The target was a KTSC domain-containing protein from Sutterella, possibly a single domain of it.

Target sequence: MNRKPIHRGGILSAGYDPTRRWLDVEFDTHRVLRCENVGPEAASSFLRSASPFGYWKDEIEENYVVREISRAESEKERPIEKKGVDALKALFGE

Starting nanobody, numbered sequentially along the chain: QVQLVESGGGLVQAGGSLRLSCAASGRTFEIFAMGWFRQAQGKEREFVATINWSGGLTYYTNSVKGRFTISRDDATNTVYLQMNSLKPEDTAIYYCAAQLQGGDGRYKREESYDYWGQGTQVTVSS

In silico complex, binder last:
């Protein structure tokens, strides 16, 4: 997932995957938290907020399923999709 | 469509235990989370516990933490609520609910749950 720089209120970056409905937030501690089943309106509001940490505390952290992910886990979602496509190409695209 | 059927309610003395079950059927692959809500006589329905389907993460309202445990069985698409150390204030109709991927994803809000069971009565006597 591509995250956009924020660098405000202890948040370094955040990104949203609308297909999986994941909102990933990177904190200045370099921890990445993944918020699941987040609607596009809530994600957009967070990403456009003038006070992103305030929005996080009030609207996200205690209202959605949130888990900490590693950098490696954040990068693995793309390989899963590529493996599926590559497997199909190998099967049919010889 | 998802159908939910609760069971396991009944009468129990304070300090006792009950286990509620909620069997899900239909298009269960669409479920993101399942949870329990309860409604005491004369009160609004309130959040009790939820478990997300893929990660097994669990969330509880403060008044039941340490006493109630939510769990699931993927093989039977069934969610359980183990209720220990029951108190009279736990007396309520308990509803099972299923949240799909989409909509408002907030797990504490009734409006975020797309399917509901009929409810099962739990009565805790002193």
């Amino acid at each position: 997932m591509n995250r956009k720089p924020i660098h405000r209120g202890g948040i370094l970056s955040a990104g949203y995957d609308p297909t999986r409905r994941w909102l990933d937030v990177e904190f200045d501690t370099h921890r990445v938290l993944r918020c699941e089943n987040v609607g596009p309106e809530a994600a957009s509001s967070f990403l456009r907020s003038a006070s992103p940490f305030g929005y996080w505390k009030d609207e996200i952290e205690e209202n959605y399923v949130v888990r900490e992910i590693s950098r490696a886990e954040s990068e693995k979602e793309r390989p899963i999709e590529k493996k599926g496509v590559d497997a199909l190409k190998a099967l049919f695209g010889e | 469509q998802v159908q939910l059927v609760e069971s396991g309610g009944g009468l129990v003395q304070a300090g006792g235990s009950l286990r509620l079950s909620c069997a899900a059927s239909g298009r269960t692959f669409e479920i993101f989370a399942m949870g329990w809500f309860r409604q005491a006589q004369g009160k609004e329905r309130e959040f009790v516990a939820t478990i997300n389907w893929s990660g097994g993460l669990t969330y509880y309202t403060n008044s039941v933490k340490g006493r109630f445990t939510i769990s699931r069985d993927d093989a039977t698409n069934t969610v359980y609520l183990q209720m220990n150390s029951l108190k009279p204030e736990d007396t309520a109709i308990y509803y099972c609910a299923a949240q799909l991927q989409g909509g408002d994803g907030r797990y504490k809000r009734e409006e975020s749950y797309d399917y509901w069971g009929q409810g099962t009565q739990v009565t805790v006597s002193s």

All structures and binding changes described here were predicted by computer, not measured.

The first candidate made the edits F32I in CDR1 and L57K in CDR2, and predicted affinity fell sharply. F32 had rested against the target's E36, N37 and V65, and L57 against its R67. The model could not place the variant reliably. Lost aromatic surface, or a lysine beside a positive arginine, may have been responsible.

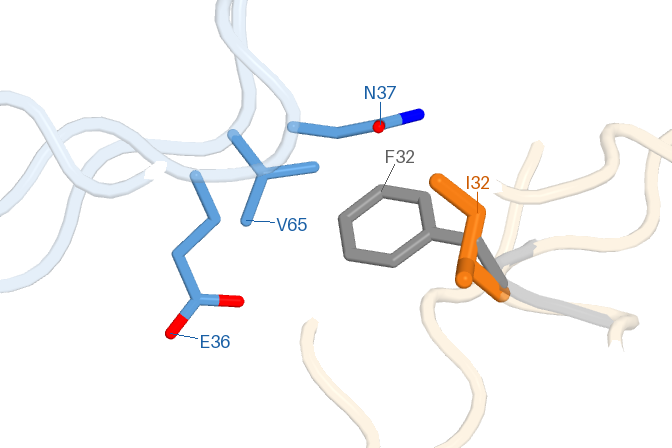
F32I overlaid on the earlier pose near E36, N37 and V65, with the old side chain gray, the new one orange and target residues blue. Throughout, dashed lines are the polar contacts of just the one model drawn; the text goes by what most predictions agree on, which may be fewer bonds.

Two CDR3 edits, R106M and Y107Q, had a strongly negative predicted effect. Both original residues had lain against the target's N63 and Y64 loop, with R106 also forming a salt bridge to its E59. No dependable pose emerged, perhaps because a charge and a ring were removed together.

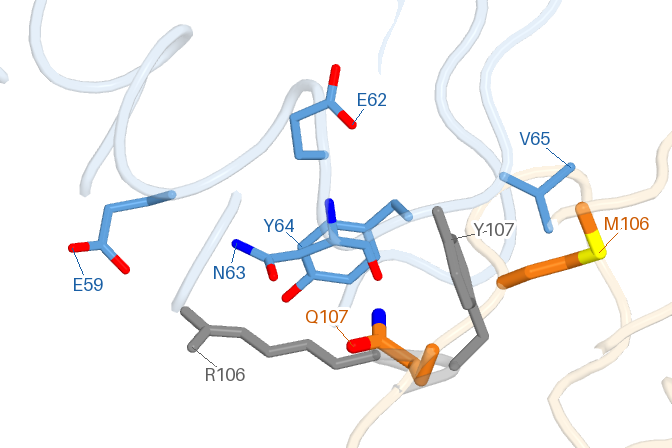
R106M and Y107Q overlaid on the earlier pose, near target E59 and E62 to V65.

With G102W and G105L in CDR3, the nanobody was much less likely to bind, by the model. G102's backbone had hydrogen-bonded to the target's R21 and N37, while G105 grazed its N37, N63 and Y64. The pose became uncertain. Bulky side chains may not fit where glycines bring the backbone so close.

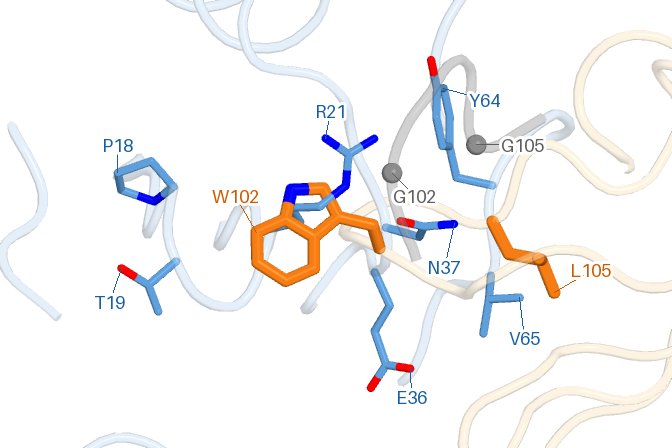
G102W and G105L overlaid on the earlier pose, near target R21, N37 and Y64.

Y107F with E110A, both in CDR3, outperformed the start in silico and became the incumbent. Losing the hydroxyl cost a hydrogen bond to the target's E62 backbone, but F107 kept the backbone pairing with N63 and extended its packing from N63 and Y64 to V65. A plain ring may suit that partly hydrophobic patch. Binder position 110 made no lasting contact either way, though its contribution could not be excluded.

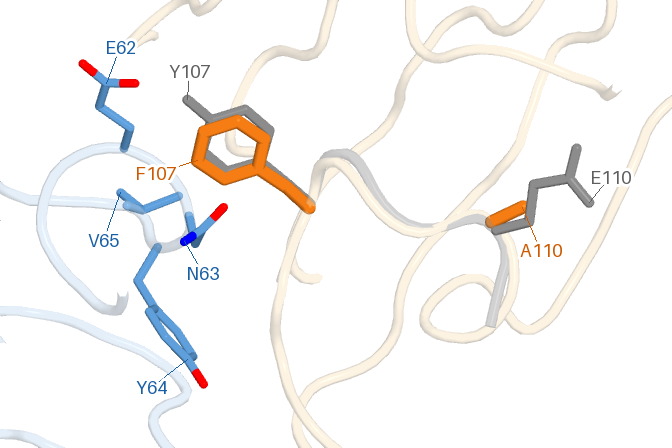
Y107F and E110A, shown with target E62 to V65.

Combining L100Q in CDR3 with the reversion F107Y was predicted to destabilize the complex severely. L100 had only brushed the target's N37, whereas F107 had covered N63 to V65. Without a trustworthy pose, the cause remained unclear.

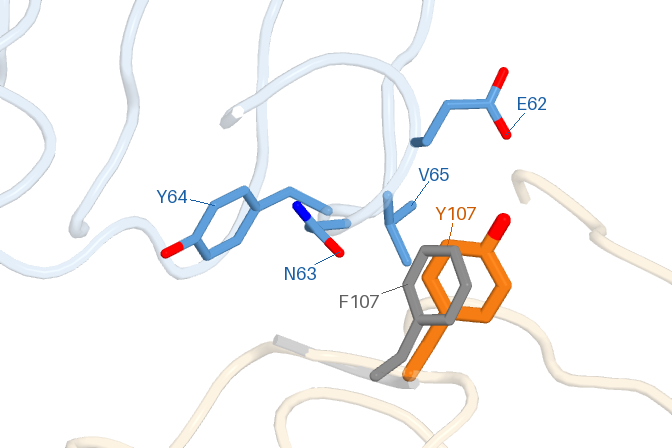
F107Y beside target E62 to V65.

The next candidate, Q99R with R106Y in CDR3, underperformed badly in silico. In the incumbent, Q99 sat at the edge of the target's N37 and R106 leaned on its N63 and Y64. The variant had no well-defined placement; crowding by the longer arginine was one possibility.

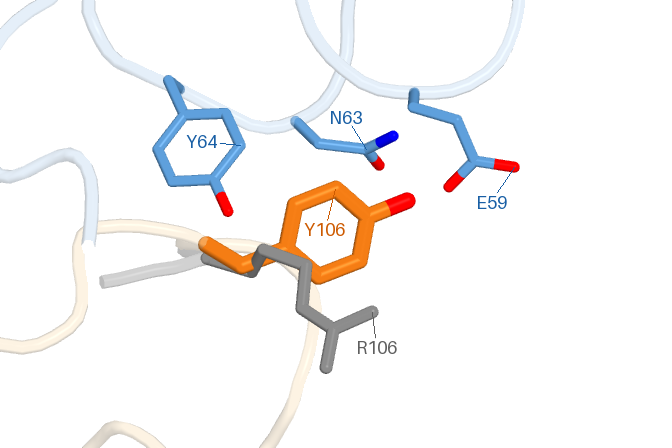
R106Y overlaid on the earlier pose, near target E59, N63 and Y64.

For G103T in CDR3 with F107Y, predicted affinity dropped steeply. The backbone hydrogen bond at binder position 103 switched from the target's R21 to N37. Y107 regained the bond to the target's E62 but gave up V65. Other hydrogen bonds appeared too, so the contacts alone did not explain the size of the loss.

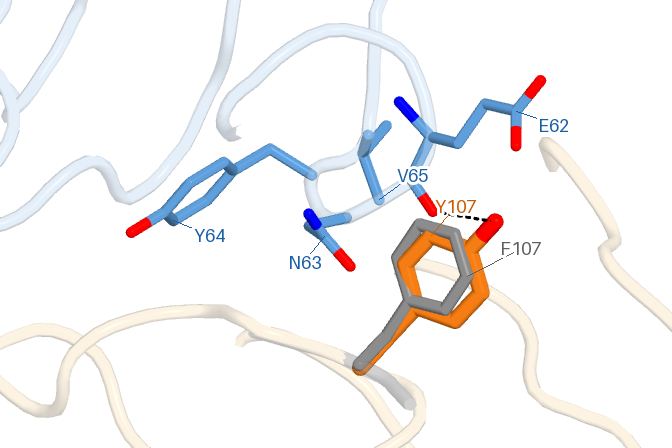
F107Y with target E62, N63, Y64 and V65.

G102R and G105D together were predicted to weaken binding greatly. These glycines had lain close to the target's R21 and N37, with G102 bonded to both through its backbone. The model found no convincing pose. As with the hydrophobic replacements, limited room or lost backbone flexibility could account for it.

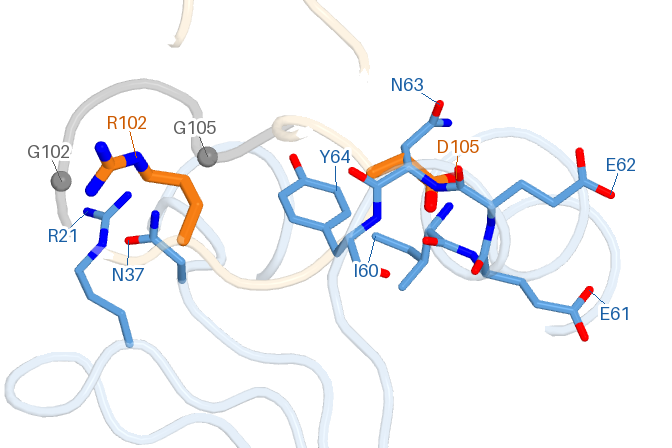
G102R and G105D overlaid on the earlier pose, near target R21, N37 and E62 to Y64.

A candidate carrying F32I and F107W was far less likely to bind, by the model. It altered both phenylalanines that touched the target's V65, shrinking one and enlarging the other. The pose was unreliable, and neither edit could be singled out.

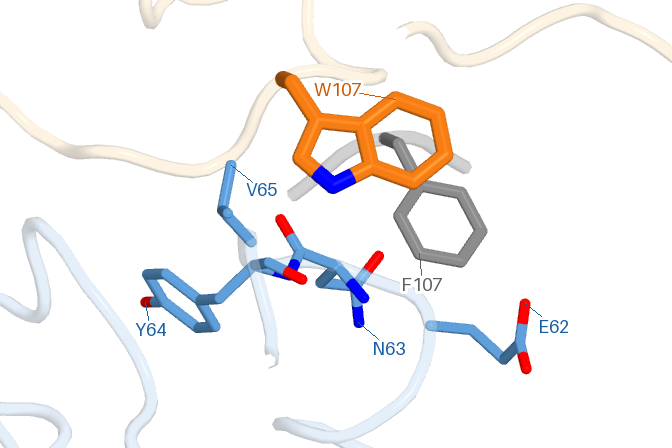
F107W beside target E62 to V65.

The predicted effect of F32L with G103S was also heavily negative. F32's ring had spanned the target's E36, N37 and V65, and G103's backbone had bonded to its R21. No firm pose resulted, suggesting that the ring, the glycine or both were hard to replace.

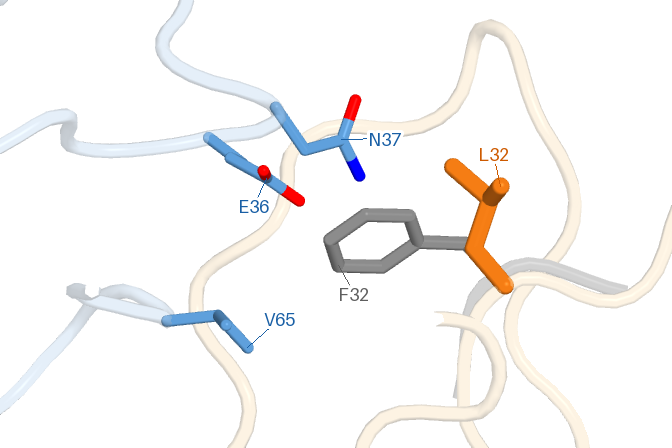
F32L overlaid on the earlier pose, near target E36, N37 and V65.

F29D and A33L, both in CDR1, raised predicted affinity and were carried forward. Binder position 29 had no steady contact before or after, while L33 just reached the target's V65, which alanine had not. In CDR3, Q99 and Q101 gained hydrogen bonds to the target's N37, and D104 to its G39 backbone. Some contacts were lost, including the binder's L57 against the target's R67. The benefit may have come indirectly, through resettled loops.

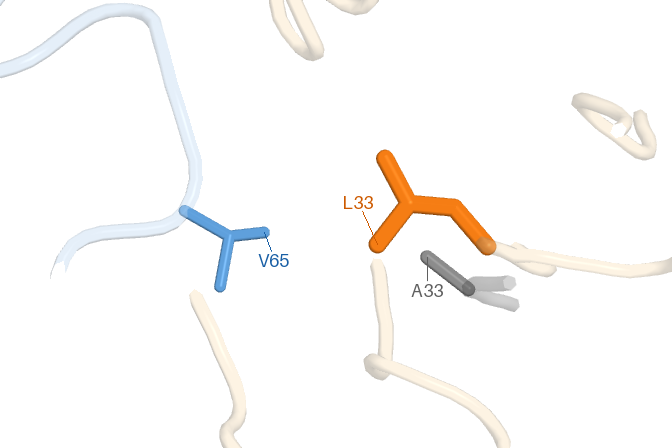
A33L beside target V65.

F32W with D104E underperformed the new incumbent by a wide margin in silico. W32 still met the target's E36 and N37 but no longer V65. D104 had packed against and hydrogen-bonded to the target's G39 and Y64; E104 held only a bond from its backbone to Y64. Both larger side chains seemed to fit less closely.

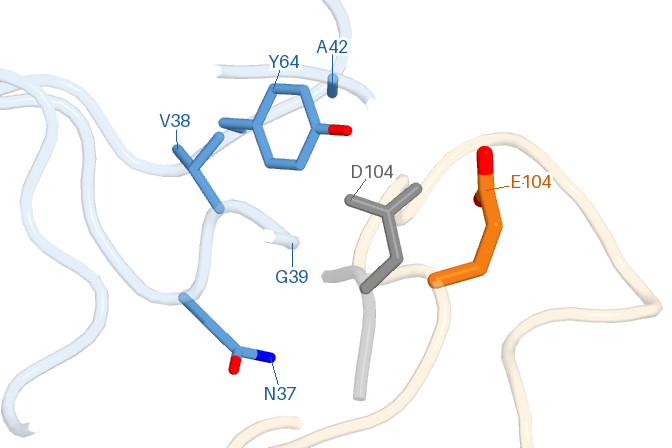
D104E near target N37, G39 and Y64.

Q101I and K108Q in CDR3 left predicted affinity essentially unchanged, and the incumbent stayed. I101 packed on the target's N37 in place of glutamine's hydrogen bonds to R20 and N37. Q108 preserved lysine's bond to the target's E62 backbone. Neither original side chain appeared indispensable, although opposing effects could have cancelled.

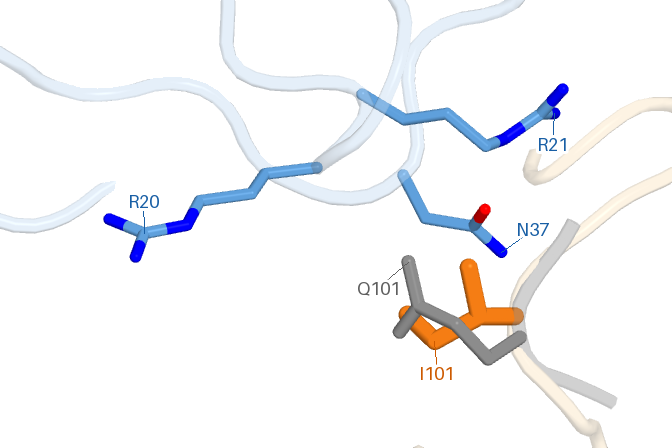
Q101I near target R20, R21 and N37.

N52L in CDR2 with G102D was predicted to destabilize the complex markedly. L52 made only glancing contact with the target's V65, where asparagine had packed. D102 lost glycine's backbone bond to the target's N37 and merely skimmed R21, while its neighbor Q101 lost its hydrogen bonds. This again suggested that position 102 had little tolerance for a side chain.

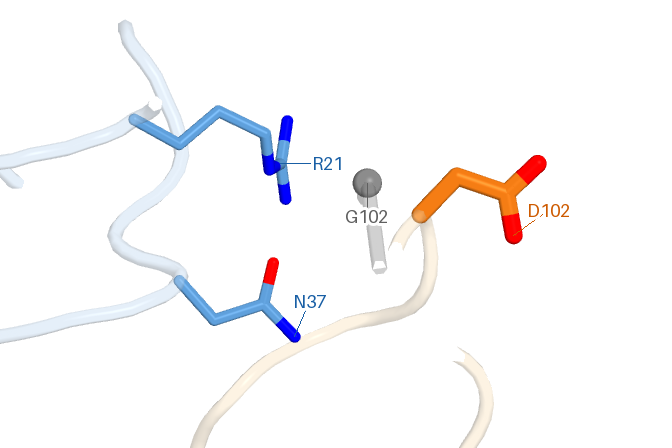
G102D near target R21 and N37.

With R106Y and F107Y, the predicted effect was negative. Y106 packed on the target's N63 and Y64 and hydrogen-bonded to N63, but arginine's salt bridge to E59 and bond to Y64 disappeared. Y107 added a bond to the target's E62 backbone. The new bonds apparently did not compensate.

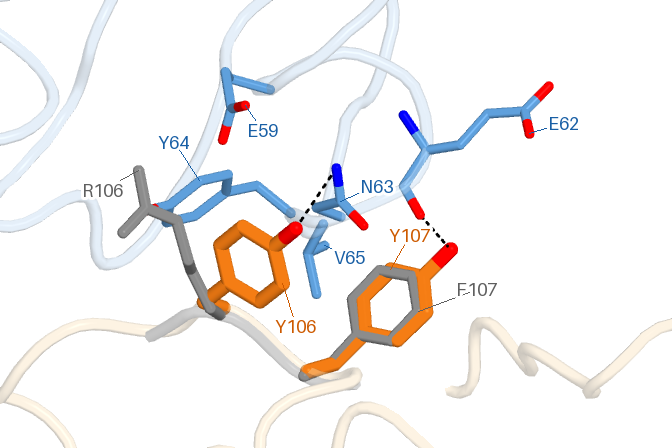
R106Y and F107Y near target E59 and E62 to V65, with the earlier binder overlaid on the new pose.

Predicted affinity fell a long way with R106F and F107R. F106 packed on the target's N63 and Y64 without arginine's polar contacts. R107 bonded to the target's E62 and Y64 backbones but stopped packing on those residues, and the binder's Y59 lost its packing on the target's V65. The loop seemed to prefer arginine followed by a ring over the reverse order.

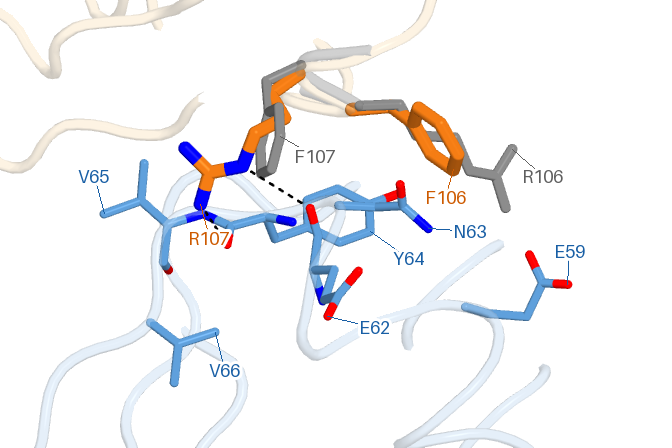
R106F and F107R near target E59 and E62 to V66, with the earlier binder overlaid on the new pose.

N52R with D114N in CDR3 was predicted to stabilize the complex, and this candidate became the incumbent. R52 traded packing on the target's V65 for a salt bridge to E36 on a strand, despite lying near the positive R67. Binder position 114 made no stable contact in either form. The salt bridge was the likeliest explanation, though it was not isolated.

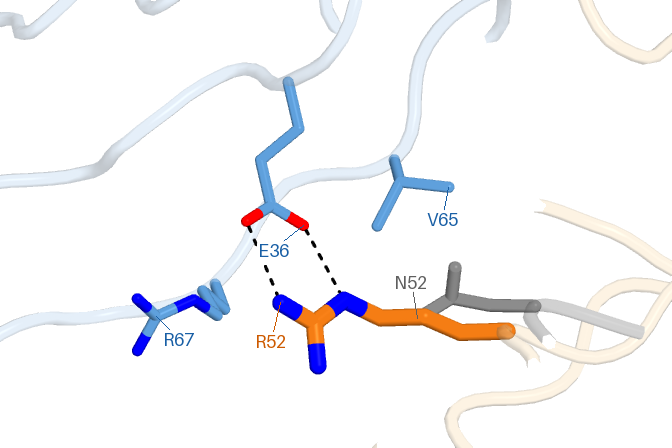
N52R near target E36, V65 and R67.

L33P with K108F made binding much less likely, by the model. In the incumbent, L33 packed on the target's V65, and K108 held its E62 through both a salt bridge and a hydrogen bond to the backbone. The variant could not be placed with confidence. Proline may have distorted CDR1, and phenylalanine's side chain could supply neither polar contact.

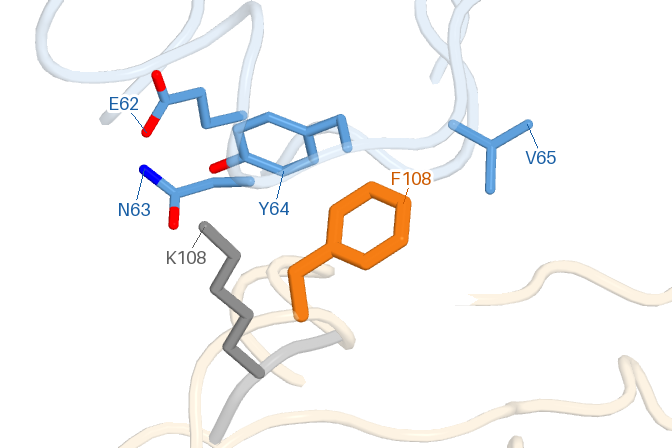
K108F beside target E62 to V65.

The best design carried F29D, A33L, N52R, Y107F, E110A and D114N. It had a confidently modelled interface and far outperformed the start in silico.

Final sequence: QVQLVESGGGLVQAGGSLRLSCAASGRTDEIFLMGWFRQAQGKEREFVATIRWSGGLTYYTNSVKGRFTISRDDATNTVYLQMNSLKPEDTAIYYCAAQLQGGDGRFKRAESYNYWGQGTQVTVSS

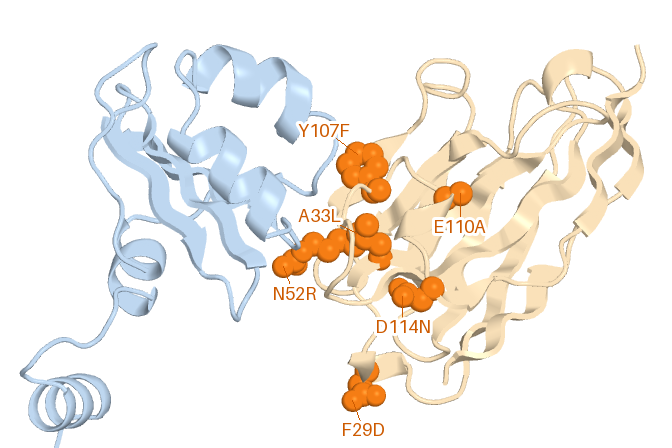
The final complex, with the target pale blue, the binder pale orange and side chains that differ from the start as orange spheres.

The predictions favored a binder that covered the target's V65 with F32, L33 and Y59, the last also bonding to the V66 backbone. Along the target's E62 to Y64 loop, they favored arginine at binder position 106, phenylalanine at 107 with its backbone paired to N63, and a hydrogen-bond donor such as lysine or glutamine at 108. Arginine at 52 suited the target's acidic E36. The target's R21 and N37 were held largely by CDR3 backbone, with help from Q99, favoring glycines at 102 and 103.

The predictions argued against replacing the binder's glycines at 102, 103 and 105, swapping F32 for smaller or larger hydrophobes, or moving away from R106 and F107. Because every candidate combined two edits, these preferences remained inferences from patterns across candidates.